# Design review: a minibinder for a Motilimonas lytic transglycosylase domain protein

The target was a lytic transglycosylase domain-containing protein from Motilimonas, possibly represented here by a single domain.

Target sequence: MKRITDLMVVGCLLYCAGAHSNSLPLAYHQAAQLHNVPPLLLLAISHQESNAKLKSKRVTPWPWTINHRGKPYYFISYEDAVSACQKLHDAGDWMFDVGFNQVNWYWNGARFNYDCRAAFVPKQNLLVSAAILREARNRSSSWQEAVGRYHSPSNKIRAQNYSRSVFRHQQRIAKQWDVVP

Starting binder, 65 residues: GMNLKEAKDAYTSIEIKVFFLEFKIFRGDGVTEEDYERLVRLYKEEARLYKELMRKLAEARRENQ

Modelled complex:
């Protein structure tokens, strides 16, 4: 009956929304599924790469982030981040990282077709990041090694330090998520 | 109606709004019943804008053949 179906649909939405209160945003699951990488690991990389300190003192990953030659810039809006990306791109100054997972423009900008607007859409950034992580995993014997290669494919010490930090983020996040009753 | 660029921009805008609200809910920071109700409304609008975008993409492909 239509009313029974409506109640079941509403019940499913409320149940999913309730489960959603402590579950990753859907884009993490979608990017992870497409590239067969762990979704929680993608989120941990976001925490490592784009954590910003807000005025409230809360530290959280921020999608409108550019790191240009080692200096981080946090933009309030999508359009501001896109504009900054476009200026760097047009100037030929491509050594910068973009978005939630800080994808490098010089090495990986082609994965966005050099479209700054795509780079700061959270799902698009995560899809590109997941593809890069998958490729790193294919060259590795473990996820720990893969995460290191994601950041620094040629410097073993930097790769190991980065991987350790990412897995600390993952452990912290997993504790938060798993302990919700 | 909307042209292809406007349809792309509208869809990008709704994707961003959905993501930010999902992330707020994930963090559990000041989450209310209104946040969940808004998320349902945003999902419905996202579906509508997706259909419009797909229609405009199909129109553009026919015009370029």
């Amino acid at each position: 009956m239509k009313r029974i179906t409506d109640l079941m649909v509403v019940g499913c939405l409320l149940y999913c929304a309730g489960a959603h209160s402590n579950s990753l945003p859907l884009a993490y699951h979608q990017a992870a599924q497409l590239h067969n990488v762990p979704p929680l690991l993608l989120l941990a990389i976001s925490h490592q790469e784009s954590n910003a300190k807000l005025k409230s003192k809360r530290v959280t990953p921020w999608p409108w982030t550019i790191n240009h030659r080692g200096k981080p810039y946090y933009f309030i809006s999508y359009e501001d981040a896109v504009s900054a990306c476009q200026k760097l791109h047009d100037a030929g100054d491509w050594m910068f990282d973009v978005g939630f997972n800080q994808v490098n423009w010089y090495w990986n900008g082609a994965r966005f077709n050099y479209d700054c607007r795509a780079a700061f859409v959270p799902k698009q950034n995560l899809l590109v990041s997941a593809a890069i992580l998958r490729e790193a995993r294919n060259r590795s014997s473990s996820w720990q090694e893969a995460v290191g290669r994601y950041h620094s494919p040629s410097n073993k010490i930097r790769a190991q330090n980065y991987s350790r930090s990412v897995f600390r983020h993952q452990q912290r996040i997993a504790k938060q998520w798993d302990v919700v009753p | 109606g909307m042209n292809l660029k406007e349809a792309k921009d509208a869809y990008t805008s709704i994707e961003i709004k959905v993501f930010f609200l999902e992330f707020k809910i994930f963090r559990g920071d000041g989450v209310t019943e209104e946040d969940y109700e808004r998320l349902v409304r945003l999902y419905k609008e996202e579906a509508r804008l997706y259909k419009e975008l797909m229609r405009k993409l199909a129109e553009a492909r026919r015009e370029n053949q």

The site was a largely nonpolar surface of loops and helices, including target residues N22 to Y28, L43, P61 to W64, Y78, F100 and P122. The binder lay against it with its first helix. All structures and effects on binding were computed predictions, not measurements.

## 1. E to Q at position 46

Binder E46, in the second helix, had no steady contact with the target. Replacing it with Q gave a candidate predicted to bind better than the start, and the substitution was kept. Q46 made no lasting contact either, so the contacts did not explain the gain.

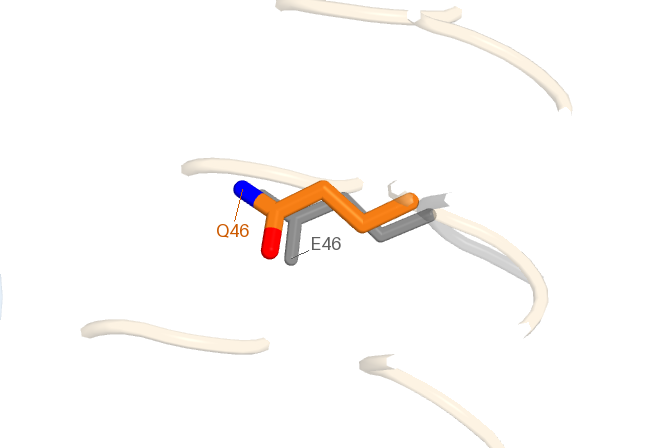
E to Q at position 46, with the old side chain gray and the new one orange; target residues, blue in close-ups, are too distant to appear. Dashes in these pictures mark polar contacts in a single prediction; the text counts only contacts that most of the models share.

## 2. Y to H at position 36 and Y to K at position 43

Both substitutions lay in the binder's second helix, where Y36 rested on target A17 and Y43 had no regular partner. The pair was predicted to bind better and was carried forward. H36 packed against target H20 and hydrogen-bonded to it, while K43 stayed unengaged. The new bond may have helped, but neither substitution was tested alone.

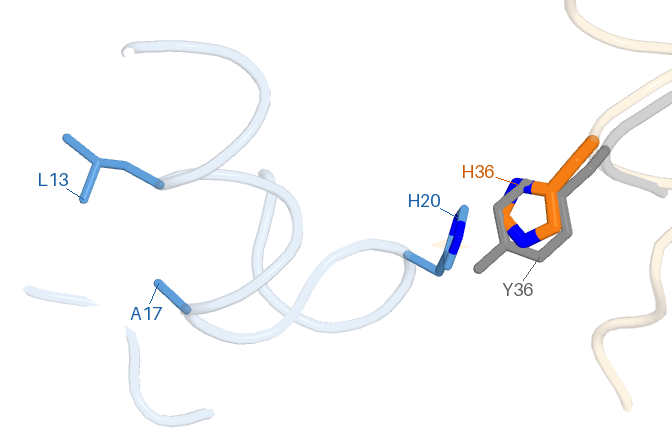
Y to H at position 36, with target L13, A17 and H20.

## 3. I to L at position 25

Binder I25, in the first helix, leaned on target H20. With L there, predicted binding was about the same, and I25 stayed. L25 had no consistent target contact, suggesting that this packing contributed little.

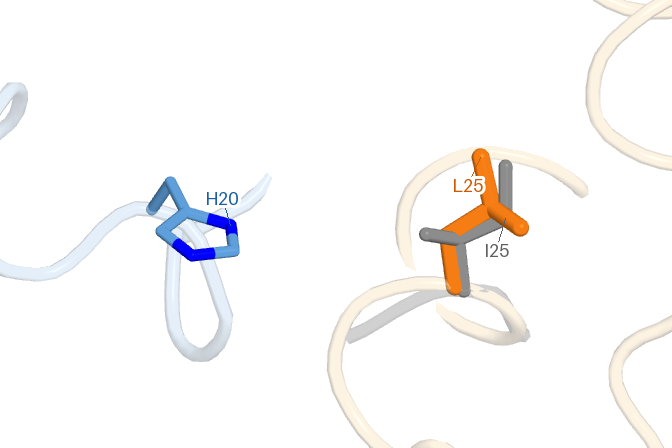
I to L at position 25, beside target H20.

## 4. F to E at position 20

Binder F20, in the first helix, covered the target loop residues W62, P63 and W64. The E candidate was predicted to bind about as well as the best design so far and was not adopted. E20 only grazed W64. Despite its contacts, the aromatic ring appeared to offer little net benefit.

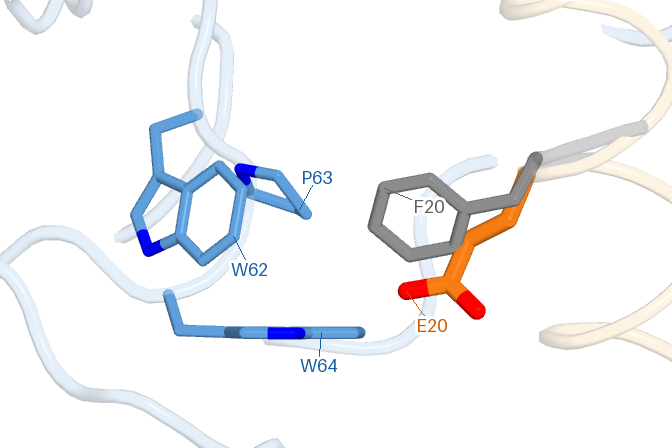
F to E at position 20, with target W62, P63 and W64.

## 5. F to E at position 26

Near the end of the first helix, binder F26 sat against target S23, L24, P25, L43 and W177. The candidate carrying E was predicted to bind far worse and was dropped. It could not be placed reliably on the target, leaving its contacts unknown. A carboxylate is costly to bury and probably could not replace a ring among these mostly nonpolar neighbours.

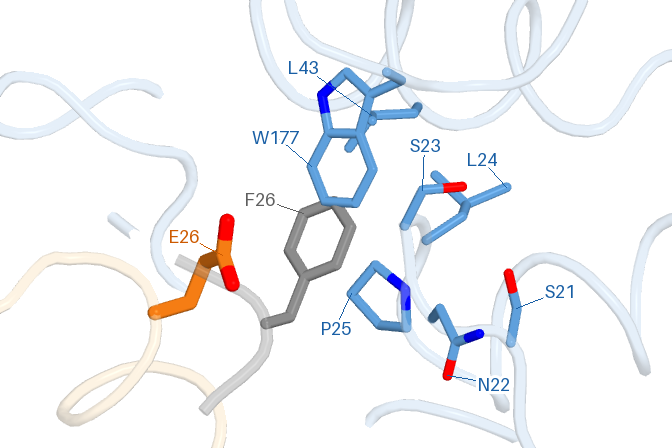
F to E at position 26, with target S21 to P25, L43 and W177.

## 6. G to M at position 1

G1, in the loop at the binder's N-terminus, had no stable partner on the target. Substituting M left predicted binding essentially unchanged, so G1 remained. M1 found no partner either, as might be expected outside the interface.

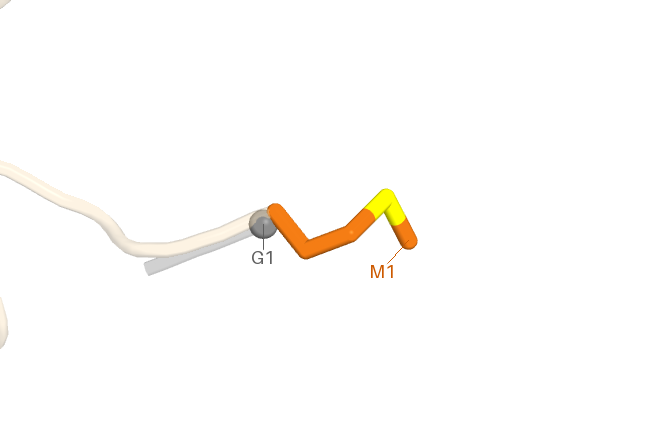
G to M at position 1, with no target residue near enough to draw.

## 7. F to Q at position 26

Here Q replaced the binder ring that touched target S23, L24, P25, L43 and W177. Predicted binding was far worse, and F26 was retained. No dependable bound arrangement emerged. Since neutral Q fared like E, the likely problem was the exchange of a large nonpolar ring for a polar group, rather than charge alone.

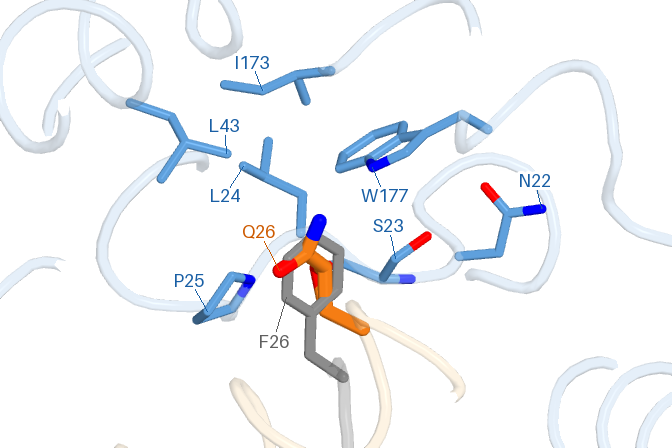
F to Q at position 26, with target N22 to P25, L43, I173 and W177.

## 8. I to V at position 16

Binder I16, in the first helix, contacted target W64 and Y78. Shortening it to V produced a candidate predicted to bind far worse, which was set aside. V16 still met W64 but no longer reached Y78. The extra carbon of isoleucine probably let it fill the space between the two aromatic side chains.

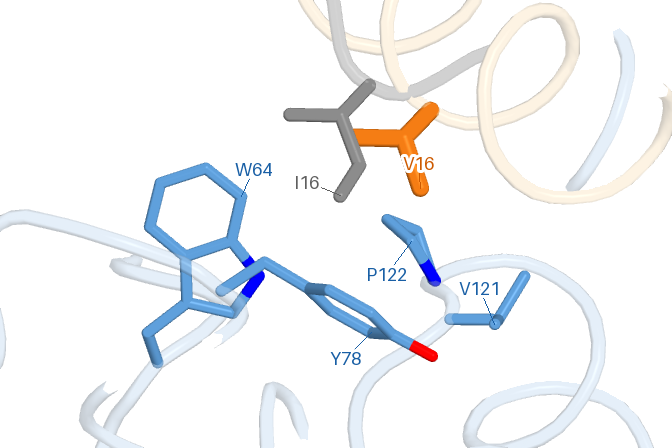
I to V at position 16, with target W64, Y78, V121 and P122.

## 9. F to W at position 20 and F to L at position 26

Binder F20 lay on target W62 to W64, and binder F26 on target S23 to P25, L43 and W177. Together, the substitutions were predicted to make binding far worse, and neither was kept. W20 held W62 and P63 but lost W64. Binder L26 touched N22, L24 and W177, giving up S23, P25 and L43. Leucine may have been too small for this patch, although the bulkier W20 could also have been responsible.

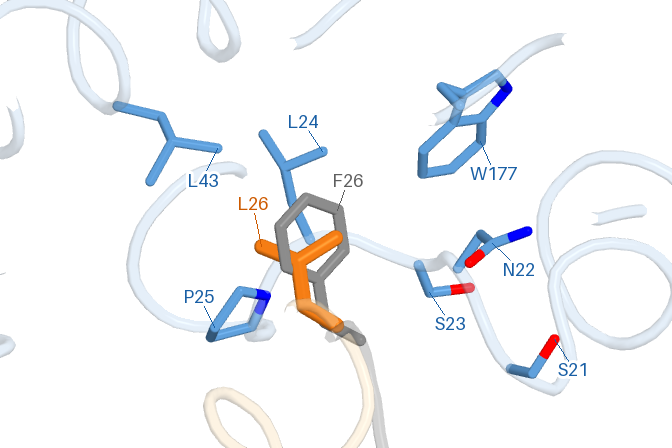
F to L at position 26, with target S21 to P25, L43 and W177.

## 10. F to M at position 20

This candidate put M in place of the binder ring lying on target W62, P63 and W64. It was predicted to bind better and became the best design so far.

M20 kept the same partners. Elsewhere, binder F19 gained target L126, binder F23 gained target F100, and binder R27 settled on target T60, no longer close to the like charge of target R58. The salt bridge from binder D9 to target R117 disappeared. Flexible methionine may have let the helix seat more closely while still covering the loop. That would also fit the neutral result for E, which removed the rigid ring but sacrificed the packing.

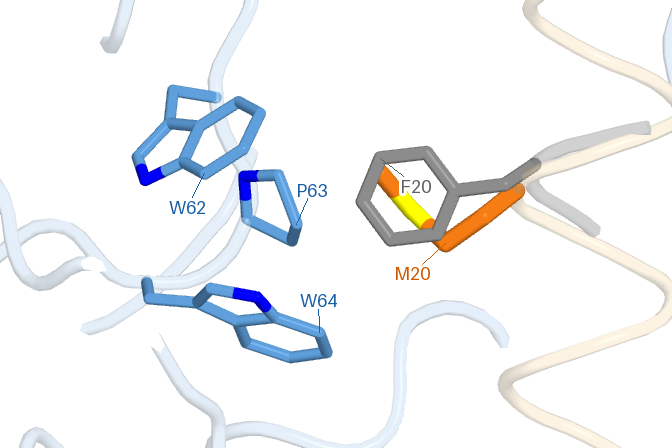
F to M at position 20, with target W62, P63 and W64.

## 11. R to M at position 27

Binder R27, at the end of the first helix, now rested on target T60. Exchanging it for M made little difference to predicted binding, and R27 stayed. M27 only brushed target H47 and T60. Binder F23 picked up target Y28, while binder E22 lost its hydrogen bond to the backbone of target L26. These shifts may have been minor or may have cancelled out.

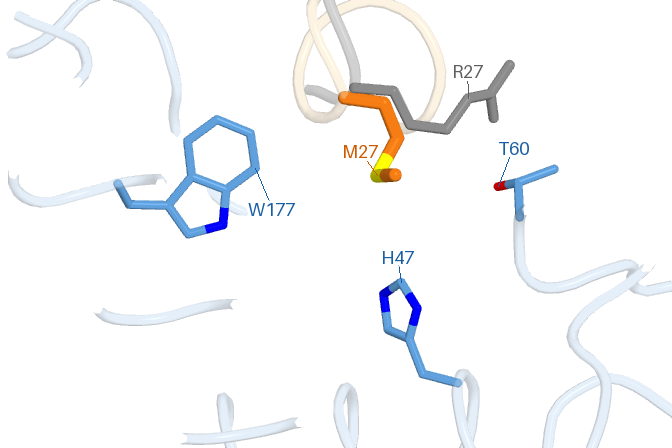
R to M at position 27, with target H47, T60 and W177.

## 12. F to W at position 19 and F to N at position 26

In the first helix, binder F19 nestled among target P25, A27, Y28, F100, P122 and L126, while binder F26 met target N22 to P25, L43 and W177. The double substitution was predicted to bind far worse and was discarded. Its position on the target was too uncertain to assign contacts. Polar N26 could have accounted for the loss, given the results for E and Q, so the effect of W19 remained unknown.

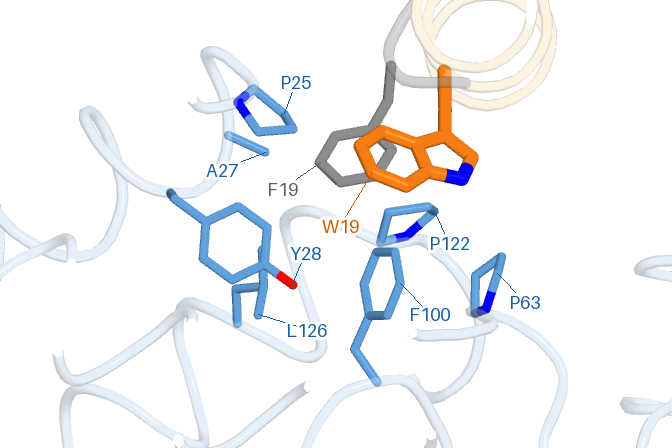
F to W at position 19, with target P25, A27, Y28, P63, F100, P122 and L126.

## 13. R to E at position 27 and G to S at position 28

Binder R27 touched target T60, and G28, in the binder's following loop, skimmed target R58. The candidate was predicted to bind much like the best design so far and was not taken forward.

E27 hydrogen-bonded to target H47 and T60, formed a salt bridge with R58 and packed against W177. S28 lightly touched target N22 and W177, and binder F23 gained target Y28. The added polar contacts may have only repaid the cost of displacing water from those groups.

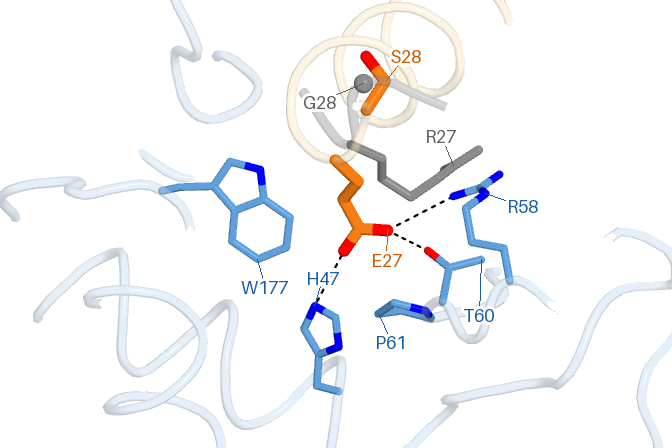
R to E at position 27 and G to S at position 28, with target H47, R58, T60, P61 and W177.

## 14. F to L at position 19

Binder F19 occupied the patch formed by target P25, A27, Y28, F100, P122 and L126. With L in its place, the binder was predicted to bind far worse, so F19 was retained. L19 reached only F100 and P122. New contacts from binder I16 to target P122 and binder F23 to target Y28 did not compensate. Spanning this patch apparently took a broader side chain than leucine.

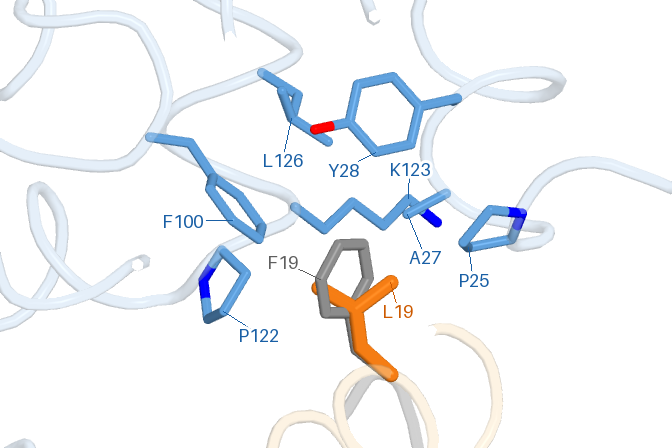
F to L at position 19, with target P25, A27, Y28, F100, P122, K123 and L126.

## 15. E to D at position 15

Binder E15, in the first helix, lay along target V121 and K123. Predicted binding held roughly level with D, and the substitution was not kept. The shorter D15 made only glancing contact with both residues, which suggested that close packing there mattered little.

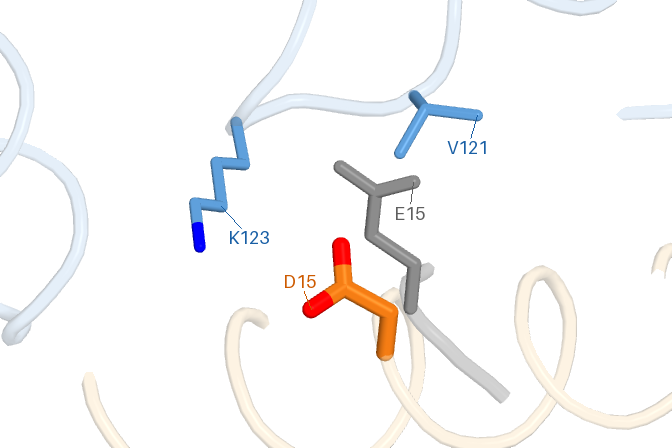
E to D at position 15, with target V121 and K123.

## 16. I to M at position 16 and F to N at position 23

Binder I16 bridged target W64 and Y78, while F23, two turns along the same helix, contacted target P25, L43, P61 and F100. This candidate was predicted to bind worse and was not adopted.

M16 kept Y78 and traded W64 for V121 and P122, while N23 retained only P25. Binder T12 also shifted from target Y78 to V121. Losing the ring at position 23 was a plausible cause, but the effects of the two substitutions could not be separated.

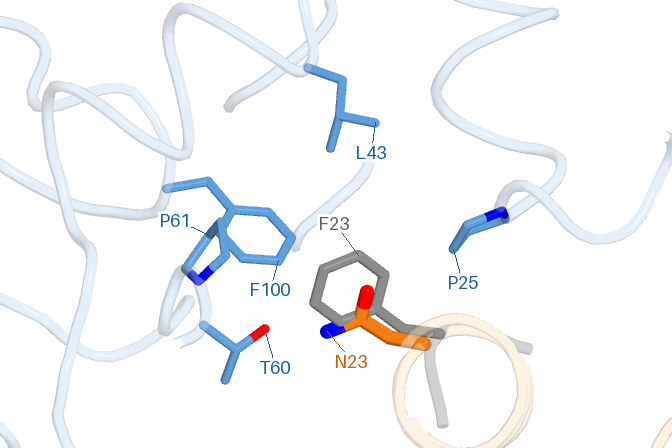
F to N at position 23, with target P25, L43, T60, P61 and F100.

## The final design and what the predictions favored

Candidate 10 was the best overall and was predicted to bind far better than the start, with a confidently modelled interface. It carried F to M at position 20, Y to H at position 36, Y to K at position 43 and E to Q at position 46.

Final sequence: GMNLKEAKDAYTSIEIKVFMLEFKIFRGDGVTEEDHERLVRLKKEQARLYKELMRKLAEARRENQ

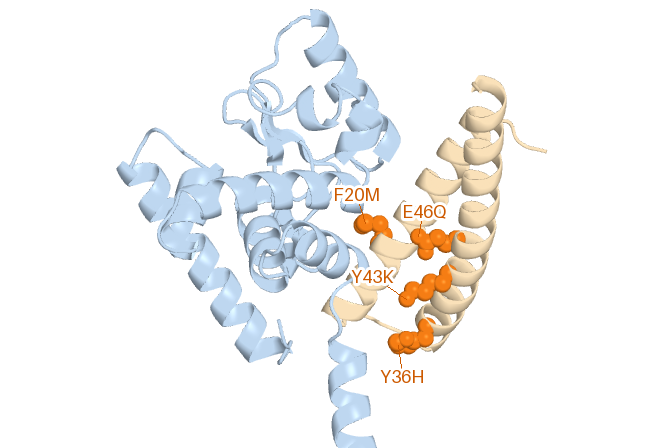
The final complex, with the target pale blue, the binder pale orange and side chains that differ from the start as orange spheres.

The predictions favored a nonpolar face on the binder's first helix, built from I16, F19, M20, F23 and F26. The evidence was strongest for isoleucine at 16, reaching target W64 and Y78, and for phenylalanine at 19 and 26, both bordering target P25. Support for F23 came only from a paired substitution. At position 20, flexible methionine suited the target's W62 to W64 loop better than phenylalanine did.

Around this core, binder E22 hydrogen-bonded to the backbone of target L26 and binder D29 paired with target R58, though neither was varied. Binder H36, K43 and Q46 accompanied predicted gains but were not among the final interface contacts. Positions 1, 15, 25, 27 and 28 tolerated the substitutions tried without benefit, even when polar contacts were added. Above all, the predictions favored avoiding smaller side chains at positions 16 and 19 and polar or charged ones at position 26.